The target is a plastocyanin-like domain-containing protein, or possibly a single domain of it. Its site spans several strands and adjoining loops, where hydrophobic side chains lie among polar ones. The binder is a nanobody of 118 residues.

Target sequence: MSMRAFSPSNSTKNIVVSAASQRVNVVNRNSPVTVRIVNNGIATVWLNFGDATVTASLSTSLPIGPGVHEVLTLSPGQDGNLYIAAIAAAATGTIYFTPGEGL

Starting nanobody: QVQLQESGGGLVQAGGSLRLSCAGSGRTSDNFADAWFRQAPGKEREFVSSIFLRSGSTVYRDSVKGRFTIARDNAANAVYLQMNSLKPEDTAVYYCAAFEFSRTAKYWGQGTQVTVSS

Modelled complex:
């Protein structure tokens, strides 16, 4: 278990979340990356992770509650790109993704 | 390859309790979250609860908050859903899901039936 605090390594990306799935390229990197996720909206946001074709769905994706911060380790695709897709039941605020290292 | 097996479903009277279990073989250190979804006949599958393994943070569907509790047993490599104060509208097949960060893999169990009679 790592004892290091989260250290950002790249600029923060975001999605203005709606009822349609949207995605963003978070980072290009050839190894697992830690991503700090901040849901700055008023509603739950469902996330999926993958390549440039990734989509999010209320029936299959992972929720992040309003005002919640999470730090996850994620693997980029074979081309090194990591995309995150987001959707909510209705338009809400913005969810932010900051790539980095550590917790 | 991850194989998930749900257990603990059955028939219970309204107001009763059940504890669902989801055991997984082949899980790797890439597993970062577990979740429960459910699907009633003629309805789309819906989210019930999730837990993030590192932080321990939990999320619940509004209609189950205060009645259901998700918990993870890292030693047993299993996730549980304690369901209290069950209502007929909780009747569904309950699926566990494991989220692994490699290749955005989601792994699903085959489901366990929960039937709540009035």
């Amino acid at each position: 278990m790592s004892m290091r605090a989260f250290s950002p390594s790249n600029s923060t990306k975001n999605i203005v979340v709606s009822a349609a799935s949207q995605r963003v390229n978070v980072v290009n990197r050839n190894s697992p990356v830690t991503v700090r996720i901040v849901n700055n909206g008023i509603a739950t946001v469902w996330l999926n992770f993958g390549d440039a074709t990734v989509t999010a769905s209320l029936s299959t994706s992972l929720p992040i509650g309003p005002g919640v911060h999470e730090v996850l380790t994620l693997s980029p695709g074979q081309d090194g790109n990591l995309y995150i897709a987001a959707i909510a039941a209705a338009a809400t605020g913005t969810i932010y993704f900051t790539p980095g290292e550590g917790l | 390859q991850v194989q998930l097996q749900e257990s603990g479903g059955g028939l219970v009277q309204a107001g009763g309790s059940l504890r669902l279990s989801c055991a997984g073989s082949g899980r790797t250190s890439d597993n970062f979250a577990d979740a429960w979804f459910r699907q009633a006949p003629g309805k789309e599958r819906e989210f019930v609860s999730s837990i993030f393994l590192r932080s321990g943070s939990t999320v619940y569907r509004d209609s189950v908050k205060g009645r259901f509790t998700i918990a993870r047993d890292n030693a047993a490599n299993a996730v549980y859903l304690q369901m209290n104060s069950l209502k007929p509208e909780d009747t569904a097949v309950y699926y566990c899901a494991a989220f692994e960060f490699s290749r955005t893999a989601k792994y699903w169990g085959q489901g366990t039936q929960v039937t709540v009679s009035s």

Every structure here, and every verdict on binding, comes from computation rather than experiment. Residues are numbered sequentially along each chain, not by an antibody scheme. Each candidate is made from the best design so far, the working design, and compared with it.

## F52 in CDR2

Can F52N be regarded as beneficial for engaging the target? No, it is predicted to be severely detrimental. The binder's F52 rests against target L62, I64, E70 and L72, and with asparagine there the complex cannot be modelled with confidence. A small polar amide is probably a poor substitute for a ring on this largely hydrophobic patch.

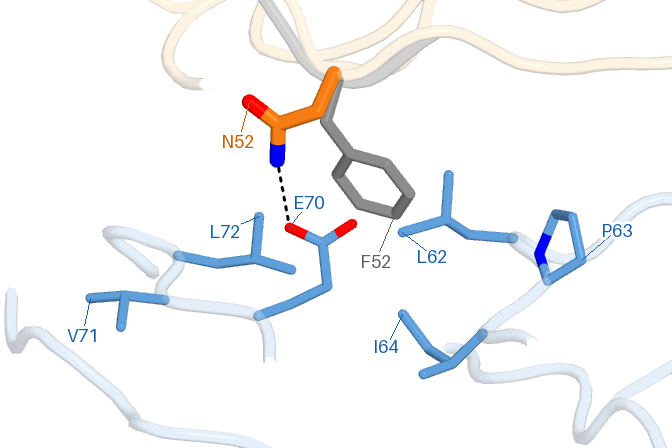
F52N near target L62, I64, E70 and L72, with the old side chain gray, the new one orange and target residues blue. Each close-up shows one of several predicted models, with close polar atoms joined by dashes; the text goes by what most predictions agree on, which may be fewer bonds.

## T104 in CDR3

What does T104S do to the interaction? It tightens it greatly in the prediction, and this candidate becomes the working design.

Serine keeps threonine's contact with target F49 but loses its hydrogen bond to that residue's backbone. Meanwhile binder N31 gains a hydrogen bond to the backbone of target T73, binder V59 reaches target G65, and binder F32 leaves target F49, L62 and L72. Removing a methyl group may let the loops settle differently.

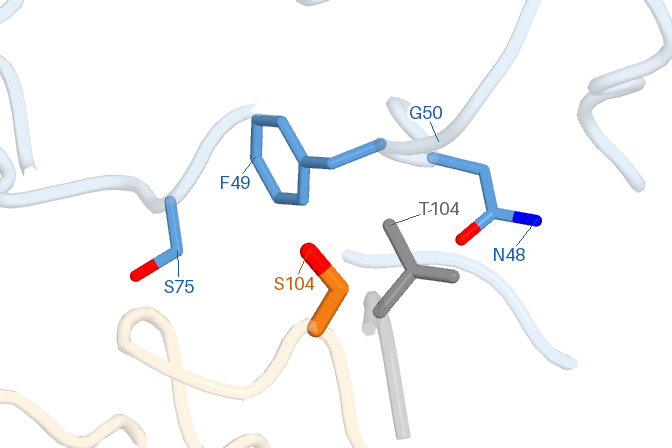
T104S beside target N48, F49 and G50.

## S55 and S104

Is S55R/S104I expected to increase affinity? No, a large decrease is expected. Binder S55 hydrogen-bonds to target E70, whereas arginine only grazes it, despite their opposite charges. Isoleucine extends the contact at 104 from target F49 to G50 and S75, while binder N31 loses target T73. Either edit could be responsible.

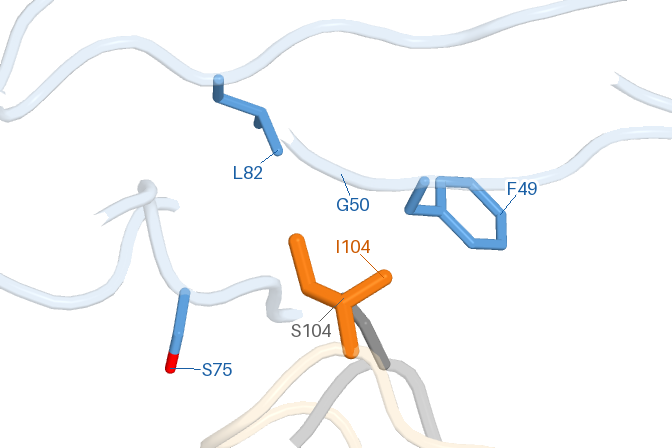
S104I with target F49, G50 and S75.

## R54 in CDR2

Is predicted binding better after R54M, or not? It is much worse. Arginine only brushes target V71 and T73, and methionine finds no lasting contact. Binder N31 also packs less against target T73, and binder R45 loses its hydrogen bond to the backbone of target S59. Arginine's own light contacts hardly explain so large a drop.

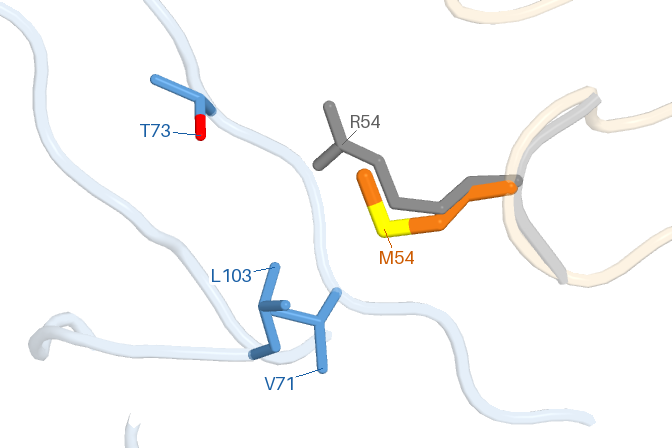
R54M near target V71 and T73.

## S50 and F101

Does the S50D/F101S variant hold the target more tightly? Seemingly not; its modelled grip loosens drastically, and no reliable binding arrangement emerges. Binder F101 had covered target F49, L62, L72 and L74, a hydrophobic cluster that serine is too small to span. Binder S50 had just skimmed target P63, where a charge may be unwelcome. Both explanations are plausible, and the pair cannot separate them.

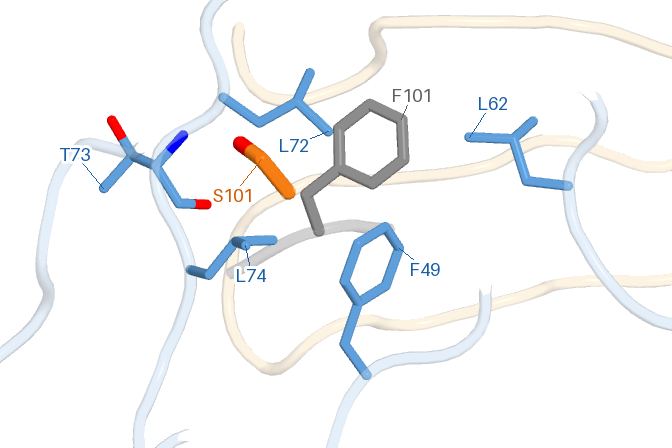
F101S with target F49, L62, L72 and L74.

## N31 and F52

Can N31D/F52W be counted as beneficial? No, the prediction is strongly detrimental. Tryptophan keeps phenylalanine's partners and adds a hydrogen bond to the backbone of target P63. Aspartate keeps the backbone hydrogen bond to target T73 but shifts its packing to target L72. Binder V59 moves from target G65 to P63. An added hydrogen bond, then, does not guarantee a better score for the whole design.

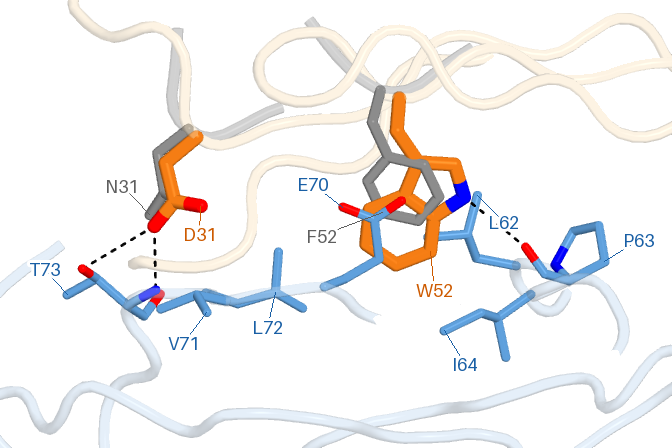
F52W and N31D along target L62, P63, I64, E70, L72 and T73.

## N31 in CDR1

What does N31D do on its own? It loosens the predicted interaction. Aspartate, like asparagine, touches target T73 and hydrogen-bonds to its backbone, so the contacts do not explain the loss; the new charge may be costly. The drop is smaller than with N31D/F52W, which suggests that tryptophan adds a penalty of its own in that pair.

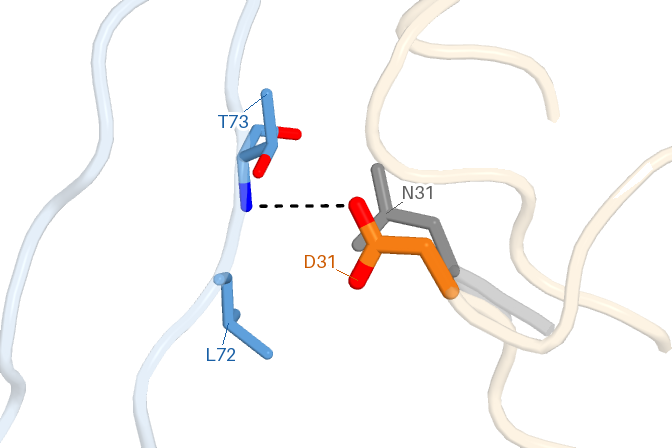
N31D beside target L72 and T73.

## Another side chain at 31

Is N31T expected to raise affinity? No, a decrease is expected. Threonine loses asparagine's hold on target T73 and makes no stable contact instead. Binder F32 returns to target F49, L62 and L72, while binder F99 loses target T60 and binder F101 loses target L62. The shorter, branched side chain probably cannot stand in for the amide.

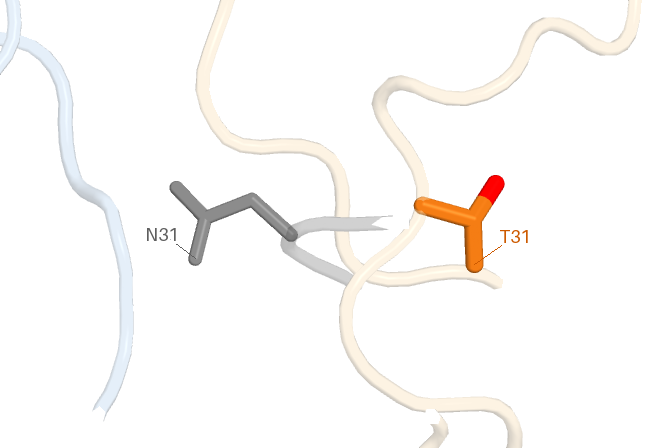
N31T, with the old binder laid onto the new pose and no target residue close enough to draw.

## S102 in CDR3

Is binding better after S102L? Better, yes, according to the model, and the edit joins T104S in the working design. The binder's backbone at 102 hydrogen-bonds to target S75 with either side chain. Leucine adds contact with target P32, whose nonpolar ring suits it. That probably outweighs the loss of binder R45's hydrogen bond to target S59.

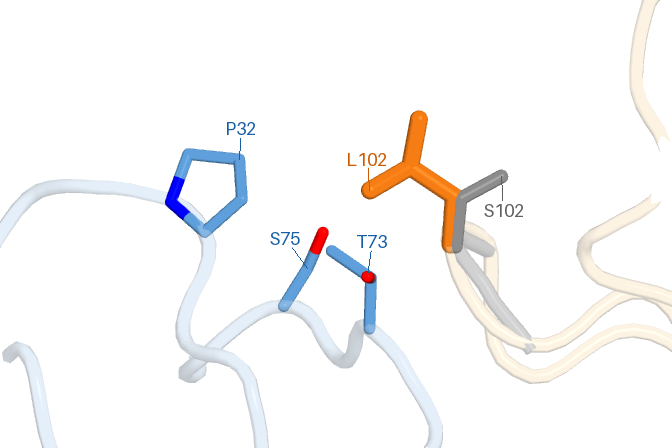
S102L with target P32 and S75.

## F99 in CDR3

Does the F99M variant hold on more tightly? Seemingly not; its computed grip is far looser. Phenylalanine lies across target T60, S61 and L62, but methionine reaches only L62. Binder N31 also loses target T73, and binder F101 loses target F49. A flexible chain seems unable to replace the broad, flat ring.

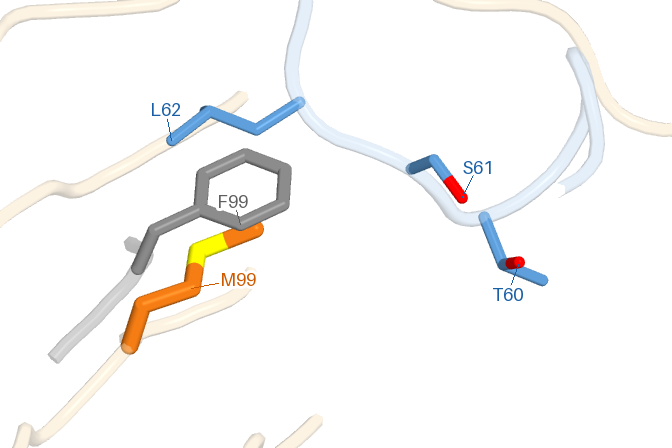
F99M against target T60, S61 and L62.

## S50 in CDR2

Can S50I be regarded as beneficial? No, it is predicted to be detrimental. Isoleucine turns serine's glancing contact with target P63 into real packing, but binder F52 loses target L72 and binder N31 loses target T73. The extra bulk may push its neighbours out of place.

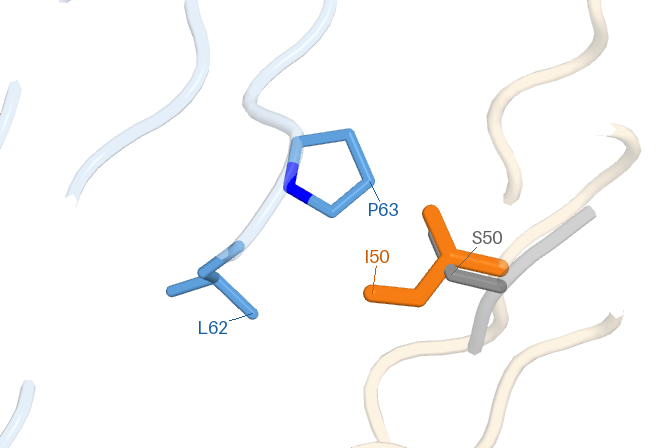
S50I beside target L62 and P63.

## A branched side chain at 99

What does F99I do to the interaction? It loosens it sharply in the model. Isoleucine gives up target T60 and S61 and scarcely reaches L62, and binder W108 loses target T60 too. New contacts through binder R54 and V59 do not compensate. As with methionine, being hydrophobic appears insufficient here.

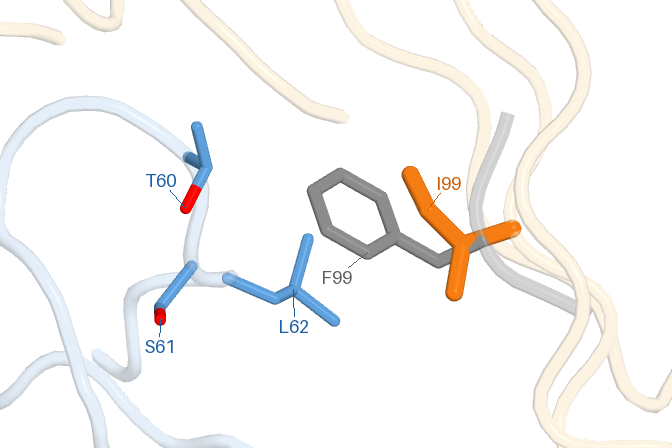
F99I near target T60, S61 and L62.

## S57 and V59

Is S57T/V59L expected to increase affinity? Yes, an increase is expected, and both edits enter the working design.

Threonine retains a hydroxyl and, with it, serine's hydrogen bond to target E70. Leucine, longer than valine, keeps target G65 and also reaches P63. Binder R45 regains its hydrogen bond to the backbone of target S59. The wider packing is a plausible reason for the gain, but neither edit is tested alone.

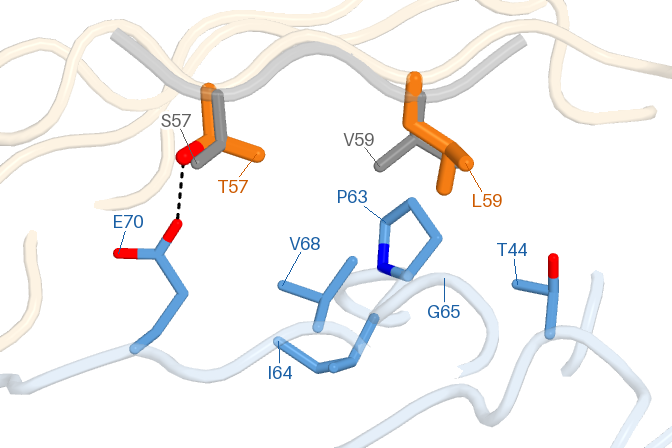
S57T and V59L with target P63, G65 and E70.

## Leucine at 99

Is predicted binding better after F99L, or not? It is far worse. In this working design, binder F99 contacts target S61 and L62, and leucine keeps only L62. Binder S104 also loses target F49. Methionine, isoleucine and leucine all miss S61, suggesting that the ring's size and shape matter.

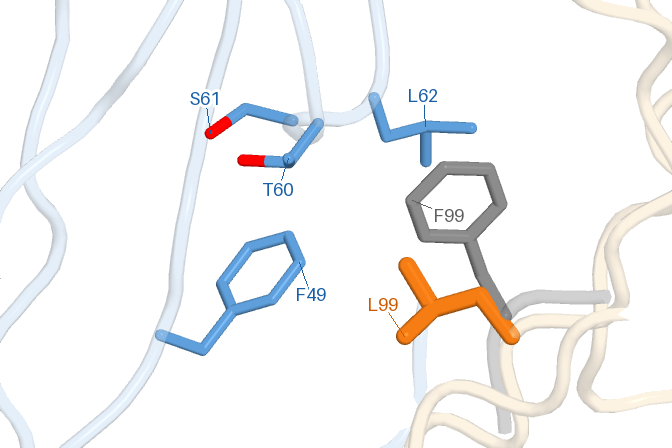
F99L with target F49, T60, S61 and L62.

## N31 and S104

Does the N31Y/S104D variant grip more tightly? Seemingly not; its predicted hold weakens greatly. Tyrosine touches target T73 but lacks asparagine's hydrogen bond to its backbone. Aspartate stays against target F49, as serine does. Binder T57 gains target V68, while binder K106 loses a hydrogen bond to the backbone of target T60. This candidate alone cannot apportion the loss.

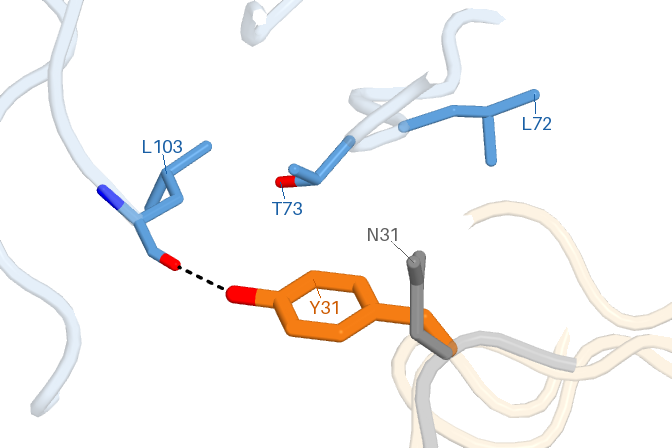
N31Y near target L72 and T73.

## Valine at 54

Can R54V be considered beneficial? No, it is computed to be highly detrimental. Arginine now lies against target M3, while valine has no consistent partner. Binder N31 loses target T73 altogether. Both replacements at 54 disturb N31, so the long, charged arginine may help position the neighbouring loop.

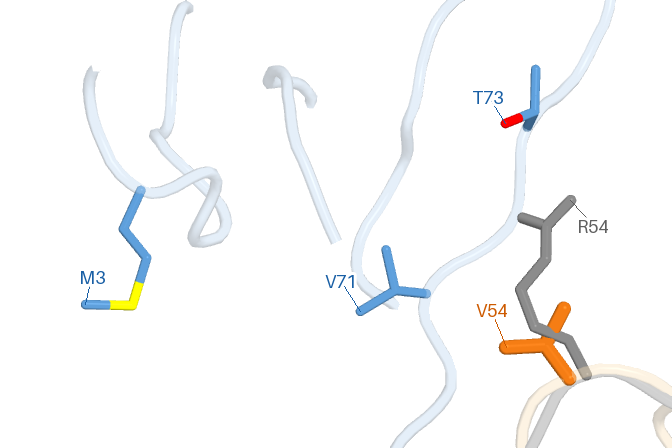
R54V near target M3, V71 and T73.

## A33 and L102

What does A33D/L102Y do to the interaction? It loosens it greatly in the prediction, leaving no trustworthy model of the complex. Aspartate puts a charge where binder A33 sits at the fringe of target L62. Tyrosine puts a larger ring where leucine meets target P32. Charge, crowding or both could be at work.

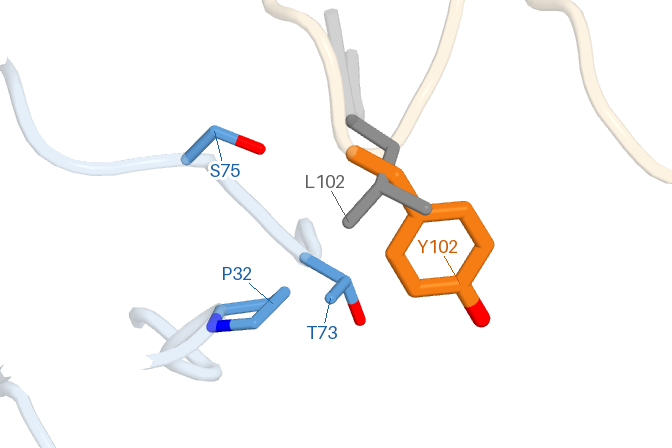
L102Y with target P32, T73 and S75.

## Aspartate at 104

Is S104D alone expected to increase affinity? No, essentially no change is expected, and the working design keeps serine. Contact with target F49 persists, and binder T57 again gains target V68 as binder K106 loses its hydrogen bond to target T60. Since these shifts cost nothing notable here, N31Y is the likely source of the loss in N31Y/S104D.

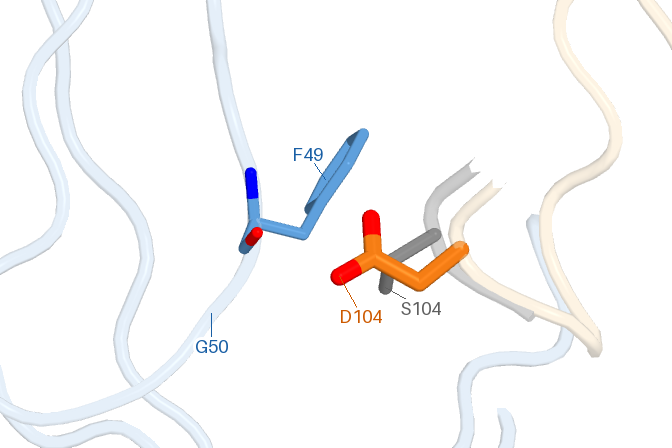
S104D beside target F49 and G50.

## The resulting design

The best design carries S57T/V59L/S102L/T104S. It is predicted to bind far better than the starting nanobody, and its interface is modelled with confidence.

Final nanobody: QVQLQESGGGLVQAGGSLRLSCAGSGRTSDNFADAWFRQAPGKEREFVSSIFLRSGTTLYRDSVKGRFTIARDNAANAVYLQMNSLKPEDTAVYYCAAFEFLRSAKYWGQGTQVTVSS

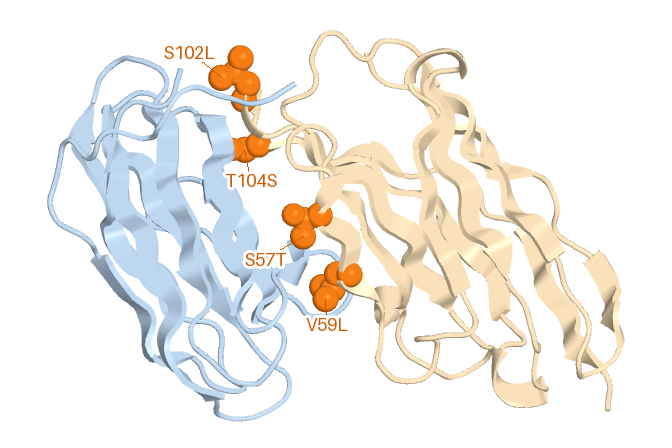
The whole final complex, with the target pale blue, the binder pale orange and side chains that differ from the start as orange spheres.

So what does this target want from a binder? The predictions favor phenylalanines on its hydrophobic centre: binder F52 over target L62, I64 and L72, and binder F99 over target S61 and L62. Binder F101 covers target F49, L62, L72 and L74, although its replacement is tested only in a pair. Binder framework residues F37, F47, R45 and W108, along with K106 in CDR3, complete the contact around target W46, S59, T60 and P63.

Around that centre, they favor asparagine at binder 31 for the backbone of target T73, and arginine at binder 54. The best design also keeps hydroxyls at 55 and 57 for target E70. Leucine suits binder 102 beside target P32, and leucine at 59, introduced together with T57, spans target P63 and G65. At binder 104, serine is strongly preferred to threonine, and aspartate is tolerated.

The predictions argue against aliphatic replacements at binder 54 or 99, asparagine and probably tryptophan at 52, isoleucine at 50, and aspartate, threonine or tyrosine at 31. Aspartate at 33 or 50 is suspect, though only on the evidence of paired edits. Above all, they favor added contact that leaves existing contacts in place, since a gain at one side chain can be paid for elsewhere.